Client: What is the target, and where is the site?

Consultant: It is a CoA-binding domain-containing protein from Pseudomonadota, possibly just one domain of it. The site spans a helix, several strands and nearby loops. All structures and outcomes here are computed predictions, with no assay behind them.

Client: The target sequence is: MSVLVHKGTRVLCQGFTGKQGTFHCQQALDYGTDIVGGVTPGKGGTHHLDRPVFDTVAEAAAAVRPDASVIYVPAPMAADAILEAAAAGIRLVVCITEGIPVADMLRVKALLPATTRLIGPNCPGITASGSWSASPRASRWPTCCASRRCCRPPPAS

The starting design, a 64-residue minibinder, is: GSNYSDEELIEQAALSLAEEYDDDEEKEEVVEEFYEFYKKTGYKIKSMPDAFNFLFIFLTNVAP

Folding the sequences together gives this model.
Amino acid sequence: MSVLVHKGTRVLCQGFTGKQGTFHCQQALDYGTDIVGGVTPGKGGTHHLDRPVFDTVAEAAAAVRPDASVIYVPAPMAADAILEAAAAGIRLVVCITEGIPVADMLRVKALLPATTRLIGPNCPGITASGSWSASPRASRWPTCCASRRCCRPPPAS
Amino acid sequence: GSNYSDEELIEQAALSLAEEYDDDEEKEEVVEEFYEFYKKTGYKIKSMPDAFNFLFIFLTNVAP
């Protein structure tokens, strides 16, 4: 059974009311993506972009039954946001946040259930700190899972 | 200012897309559709978040 999205997939946005979430969700809505709601702790019960806002993914899942989540949560909280979506039974997570620490992504890799697919984040360089992204060789590698082959390119020729 | 060209940014999104398909023929087809959608829409990509949001738009509107 495919876990990838399709036209009509119901999408939740985590980090919904922030600058990045607002801009990118509006772009997705303009192209026809079904953003059914979003999560911003402390703003549950409000509306944003004419969609309901929830305090948690679990509350959103119960109310709007999303199939996928897109994550614009700031880097220090992004790993927890990914795991929160997985714990609520969301099958696909697209994490757009840059700069997530490698240790956080190793924790995600260890804890993410097999039933949740994760696309991104793409963390350039060998580390996820963002301060070492200048290496040309590192720019050819998706580095969010540096300790595992799932994120490494094939051996160079 | 990004240190990456828009081609490098979209390529990273395309690589991530390809990893979600097992069959080489499916990978080639979906990546071709992805680049065609990019060319057709003229979506502005100046950062990695732009590239991955565009991938997400593609997945929810075009991808098989």
């Amino acid at each position: 059974m495919s876990v990838l999205v399709h036209k009509g997939t119901r999408v939740l946005c985590q980090g919904f009311t922030g600058k990045q979430g607002t801009f990118h969700c509006q772009q997705a809505l303009d192209y026809g993506t079904d953003i059914v709601g979003g999560v911003t702790p402390g703003k549950g019960g409000t509306h944003h972009l004419d969609r309901p806002v929830f305090d948690t993914v679990a509350e959103a899942a119960a109310a709007v039954r999303p199939d996928a989540s897109v994550i614009y949560v700031p880097a220090p909280m992004a790993a927890d946001a990914i795991l929160e979506a997985a714990a609520a039974g969301i099958r696909l997570v697209v994490c757009i946040t840059e700069g997530i620490p490698v240790a956080d992504m190793l924790r995600v890799k260890a804890l993410l259930p097999a039933t949740t697919r994760l696309i991104g984040p793409n963390c350039p360089g060998i580390t996820a700190s963002g301060s070492w992204s200048a290496s040309p060789r590192a720019s050819r590698w998706p580095t969010c899972c540096a300790s595992r082959r799932c994120c490494r390119p094939p051996p160079a020729s | 200012g990004s240190n990456y060209s828009d081609e490098e940014l979209i390529e990273q999104a395309a690589l991530s897309l390809a990893e979600e398909y097992d069959d080489d023929e499916e990978k080639e087809e979906v990546v071709e559709e992805f680049y065609e959608f990019y060319k057709k829409t003229g979506y502005k990509i100046k950062s990695m978040p732009d590239a991955f949001n565009f991938l997400f738009i593609f997945l929810t509107n075009v991808a098989p």

Every mutation is in the binder, and each round is compared with the incumbent, the best design so far. What happens with histidine in place of Tyr4, arginine in place of Thr60 and valine in place of Pro64?

Consultant: A large predicted loss, with no reliable placement on the target. Thr60 sits against the target's Val5 and hydrogen-bonds to Thr33, where a long, charged arginine may not fit.

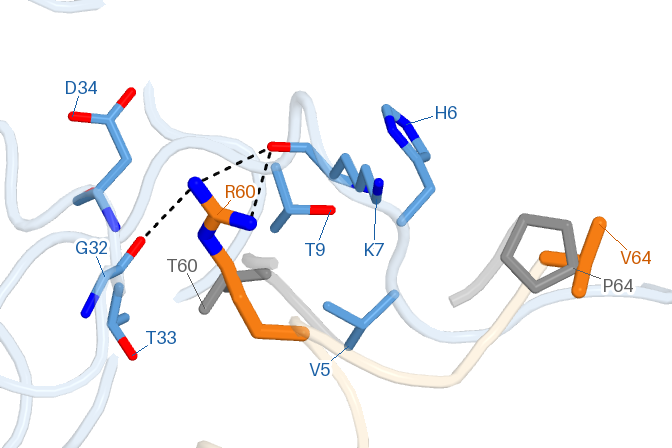
Arginine in place of Thr60 and valine in place of Pro64 near the target's Val5 and Thr33, with old side chains gray, new ones orange and target residues blue. These views use one predicted model apiece and draw its polar contacts as dashes; the discussion ignores those that don't recur across predictions.

Client: Histidine in place of Glu20, phenylalanine in place of both Tyr21 and Asn53, and leucine in place of Ala63?

Consultant: This outperforms in silico and becomes the incumbent. In the third helix, Phe53 trades asparagine's hydrogen bonds for packing against the target's His24, Gln27 and Ala28, plausibly covering that helix better. His20 gives up a salt bridge to the target's Arg117 but hydrogen-bonds to Leu118's backbone. The binder also shifts, so no single mutation earns the credit.

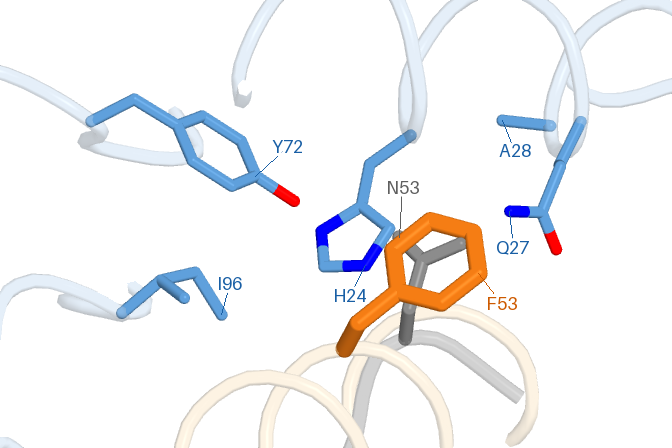
Phenylalanine in place of Asn53, by the target's His24, Gln27 and Ala28.

Client: Asparagine in place of Glu11, leucine in place of Phe52 and tyrosine in place of Phe56?

Consultant: It ranks far lower, and its position is uncertain. Phe56 rests on the target's Val11, Val70 and Val94, a greasy patch that probably offers a hydroxyl no partner.

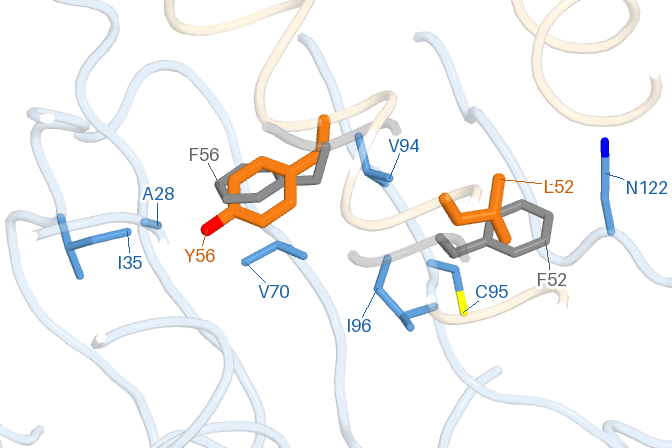
Leucine in place of Phe52 and tyrosine in place of Phe56, near the target's Val70, Val94 and Asn122.

Client: Glutamine in place of His20, phenylalanine in place of Tyr35, isoleucine in place of Leu59 and histidine in place of Asn61?

Consultant: Predicted to bind much worse, without a trustworthy arrangement. The hydrogen bonds from His20 to the target's Leu118 and from Asn61 to its Thr33 are both at stake, but blame cannot be assigned.

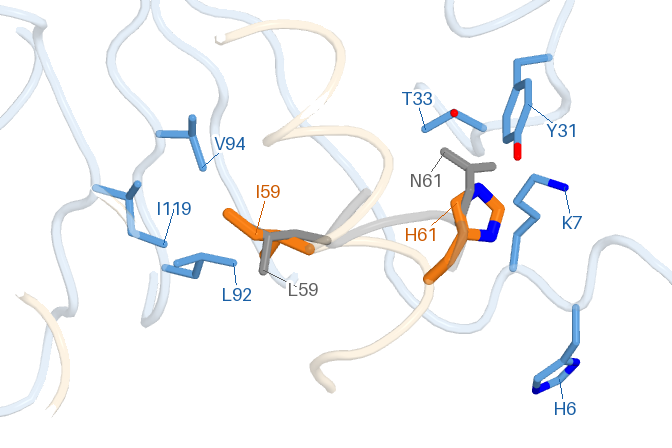
Histidine in place of Asn61 and isoleucine in place of Leu59, near the target's Thr33 and Ile119.

Client: Aspartate in place of Glu7, leucine in place of Tyr43 and histidine in place of Phe56?

Consultant: Another large predicted loss, with no settled complex. Histidine brings polar atoms to the target's valine patch, and leucine cannot reproduce Tyr43's hydrogen bond to the target's Gln27.

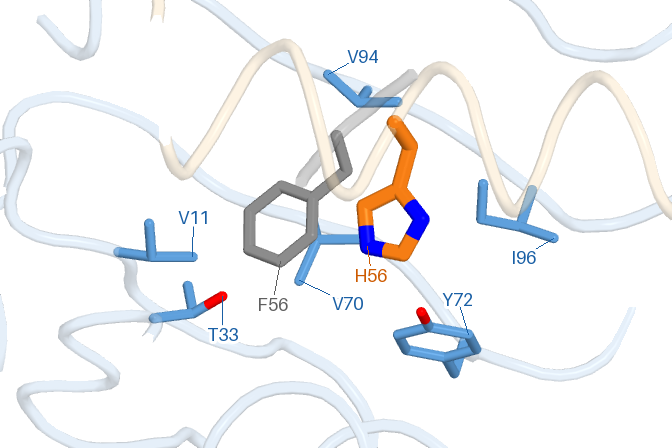
Histidine in place of Phe56, by the target's Val11, Val70 and Val94.

Client: Arginine in place of Lys27, isoleucine in place of Leu59 and valine in place of Thr60?

Consultant: A large predicted gain, and all three carry forward. Val60 keeps threonine's shape and its current target neighbours, Thr9 and Val11; shedding the hydroxyl may suit that mostly nonpolar spot. Ile59 still meets the target's Ile119, and Arg27 has no lasting partner. The binder shifts, but the contacts alone don't explain the gain.

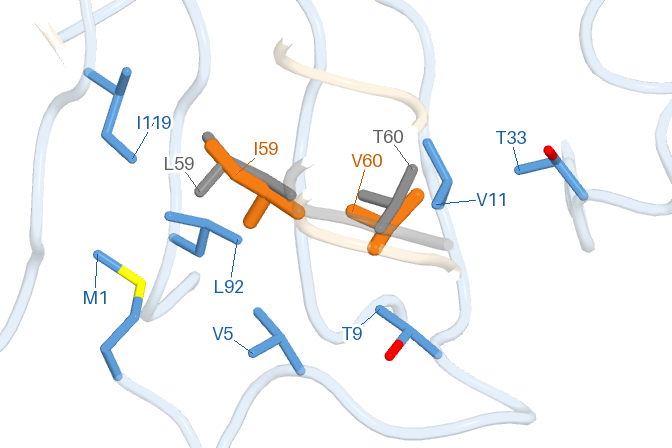
Valine in place of Thr60 and isoleucine in place of Leu59, by the target's Thr9, Val11 and Ile119.

Client: Valine in place of Glu28, lysine in place of Phe52 and leucine in place of Phe53?

Consultant: That underperforms heavily in silico. Lys52 gains a salt bridge to the target's Glu98 but leaves Gly120 and Asn122. Leu53 no longer reaches the target's Ala28, and Glu28's salt bridge to Arg148 disappears. One new charge pair apparently cannot compensate.

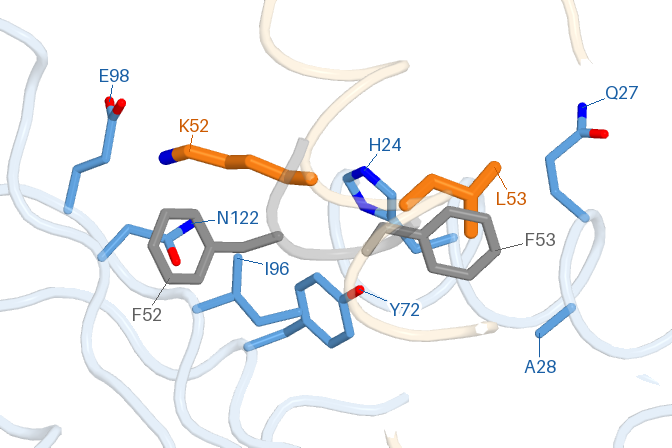
Lysine in place of Phe52 and leucine in place of Phe53, near the target's Ala28 and Glu98.

Client: Asparagine in place of Glu11, phenylalanine in place of Leu15 and tyrosine in place of Phe53?

Consultant: It ranks about level, so the incumbent stays. Tyr53 preserves the ring's contacts and adds a hydrogen bond to the backbone of the target's Ala28. Phe15 finds the target's Trp132, perhaps offsetting Glu11's lost salt bridge to Arg140.

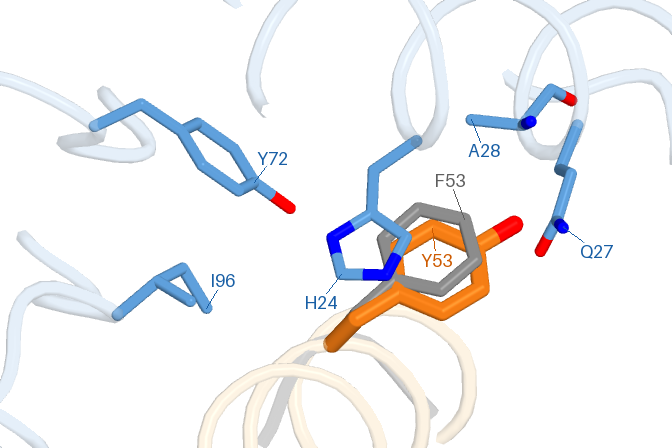
Tyrosine in place of Phe53, by the target's His24, Gln27 and Ala28.

Client: Alanine in place of Glu32, arginine in place of Phe53 and serine in place of Ile59?

Consultant: Much less likely to bind, by the model. Arg53 hydrogen-bonds to the target's His24 but misses Ala28, while little Ser59 only grazes Ile119. Both probably sacrifice nonpolar packing.

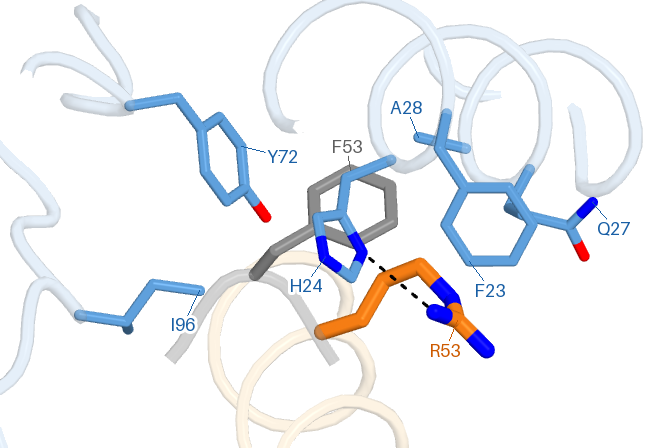
Arginine in place of Phe53, by the target's His24 and Gln27.

Client: Aspartate in place of Glu11, leucine in place of Phe21 and isoleucine in place of Leu55?

Consultant: It ranks far lower, with no dependable placement. Aspartate may fall short of the target's Arg140, though losing that bridge was tolerated earlier. Isoleucine's branching might disturb the third helix where Leu55 meets the target's Ile119.

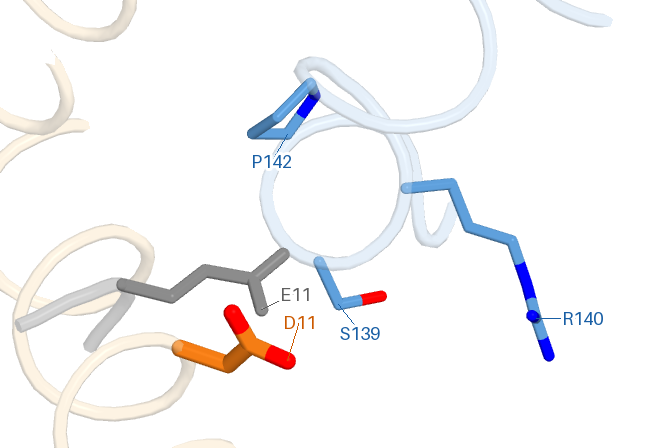
Aspartate in place of Glu11, near the target's Arg140.

Client: Methionine in place of Glu19, alanine in place of Lys39 and isoleucine in place of Leu63?

Consultant: A predicted loss. Met19 drops glutamate's contact with the target's Ala128 and the binder shifts; the other two positions stay clear of the target.

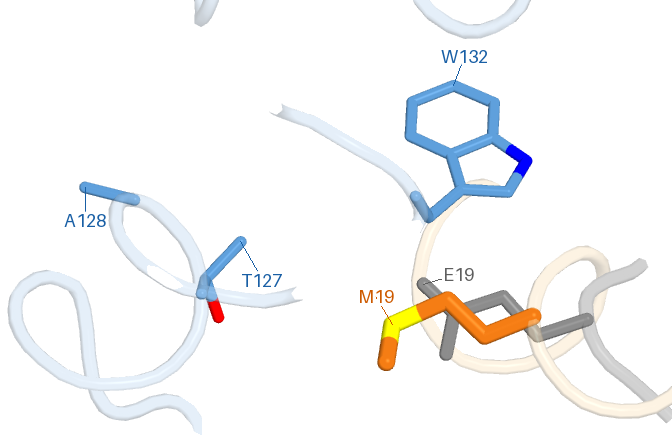
Methionine in place of Glu19, near the target's Ala128.

Client: Asparagine in place of each of Gln12, Lys39, Asp50 and Ile57?

Consultant: Predicted to bind far worse, with the complex unresolved. Ile57 covers the target's Ala28 and Tyr31, a job ill suited to a polar amide. Asp50's hydrogen bond to the target's His24 may suffer too.

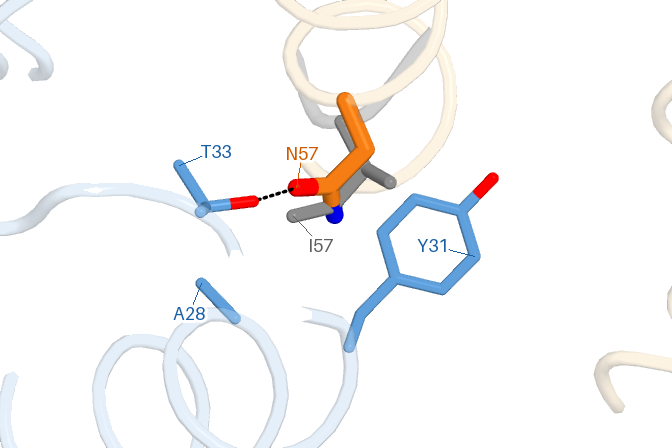
Asparagine in place of Ile57, by the target's Ala28 and Tyr31.

Client: Isoleucine in place of Gln12, glutamate in place of His20, alanine in place of Val31 and asparagine in place of Phe53?

Consultant: A large predicted loss. Glu20 and Asn53 recover their original polar contacts, but position 53 lets go of the target's Gln27 and Ala28, and Leu55 leaves its Ile119. This suggests that packing counts for more here.

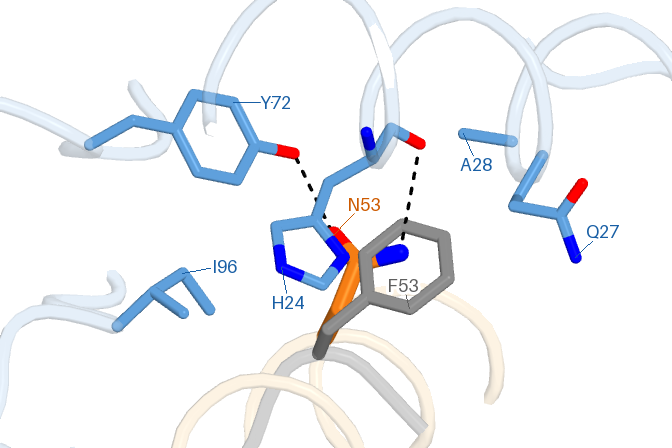
Asparagine in place of Phe53, by the target's His24 and Tyr72.

Client: Leucine in place of both Glu28 and Val60, glutamine in place of Glu32 and tyrosine in place of Phe53?

Consultant: It underperforms sharply in silico, and no convincing complex emerges. Tyr53 was tolerated before, so suspicion falls on removing the salt bridge to the target's Arg148, or on Leu60 crowding its Thr9 and Val11.

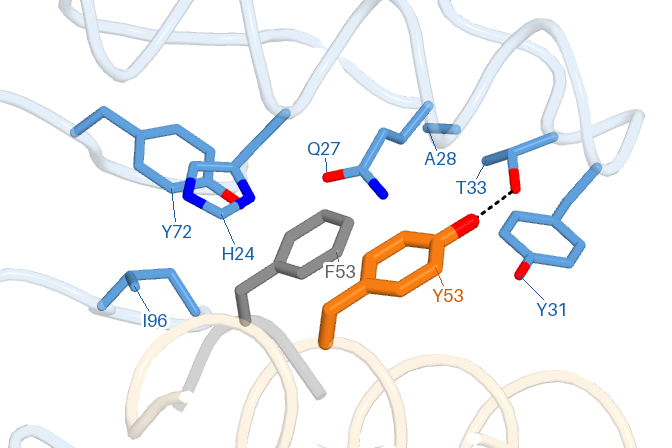
Tyrosine in place of Phe53, near the target's His24, Ala28 and Tyr31.

Client: Leucine in place of Glu19, tryptophan in place of Phe53 and aspartate in place of Asn61?

Consultant: That ranks much lower. Trp53 hydrogen-bonds to the backbone of the target's His24 but loses Ala28, so a bigger ring need not fit better. Leu19 leaves the target's Ala128, while Asp61 keeps the hydrogen bond to Thr33.

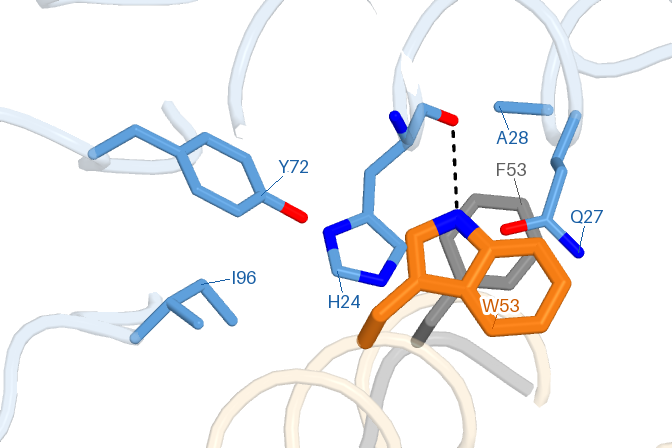
Tryptophan in place of Phe53, by the target's His24 and Gln27.

Client: Asparagine in place of Glu32, aspartate in place of Phe37, isoleucine in place of Phe56 and glycine in place of Asn61?

Consultant: Far less likely to bind, by the model, which cannot place it reliably. Phe37 and Asn61 both touch the target's Tyr31, and isoleucine may underfill the valine patch beneath Phe56.

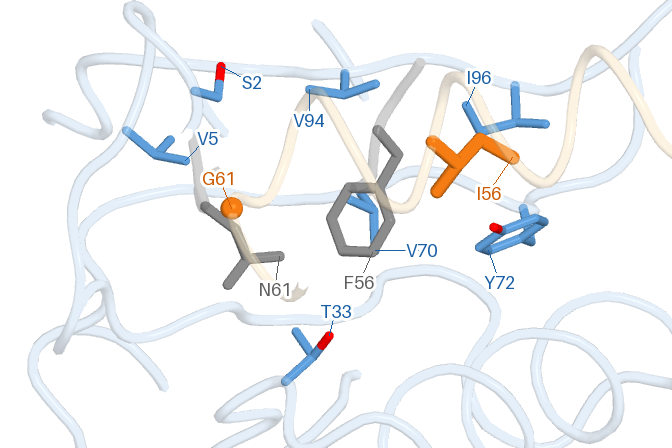
Isoleucine in place of Phe56 and glycine in place of Asn61, near the target's Thr33, Val70 and Val94.

Client: Glutamine in place of both Lys39 and Asp50, and histidine in place of Leu63?

Consultant: A large predicted loss. Only Asp50 has a steady target partner, His24, and glutamine drops that hydrogen bond. Pro49 also parts from the target's Gln20, so the start of the third helix may be loosening.

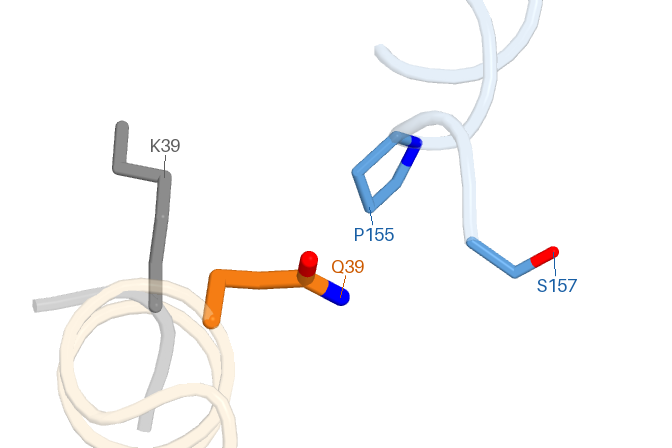
Glutamine in place of Lys39, with the target's Pro155 and Ser157.

Client: Proline in place of Phe37, arginine in place of Pro49 and tryptophan in place of Leu63?

Consultant: It ranks far lower, with no credible docking position. Proline could break the second helix where it meets the target's Tyr31, and arginine may crowd Pro49's spot by the target's Gln20 and Glu98.

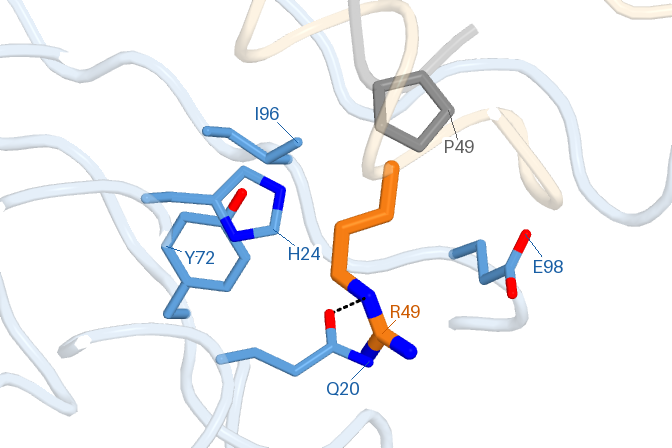
Arginine in place of Pro49, by the target's Gln20 and Glu98.

Client: Isoleucine in place of Leu15, glutamate in place of Phe37, alanine in place of Leu63 and leucine in place of Pro64?

Consultant: Predicted to bind worse. Glu37 swaps ring packing on the target's Tyr31 for a hydrogen bond, perhaps a poor trade, and Ile15 loses a faint touch on the target's Trp141.

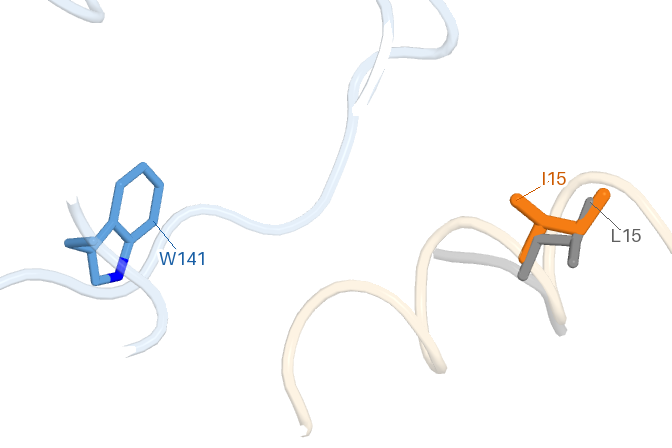
Isoleucine in place of Leu15, near the target's Trp141.

Client: Which design is best overall?

Consultant: The incumbent from round six, which includes round two's mutations. It ranks far above the start, with a confidently predicted interface: GSNYSDEELIEQAALSLAEHFDDDEEREEVVEEFYEFYKKTGYKIKSMPDAFFFLFIFIVNVLP

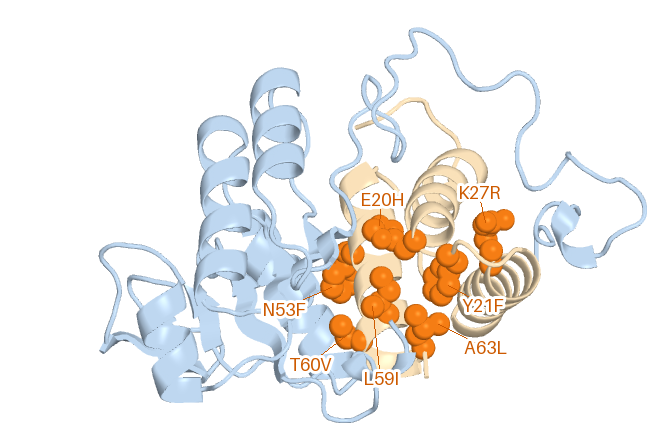
The final complex, with the target pale blue, the binder pale orange and side chains that differ from the start as orange spheres.

Client: So what does this target want?

Consultant: The predictions favor a largely nonpolar third helix, though grouped mutations make each preference an inference. It carries phenylalanine at 56 on the target's valine patch, phenylalanine or perhaps tyrosine at 53 reaching the target's Ala28, and compact valine at 60. The binder's Phe52, Leu55, Ile57 and Ile59 extend that face, and its Phe37 covers the target's Tyr31.

Around this core, the favored design pairs the binder's His20, Glu28, Asp50 and Asn61 with the target's Arg117, Arg148, His24 and Thr33, respectively. The predictions argue against replacing Phe56, enlarging position 60, or trading core packing for polar contacts.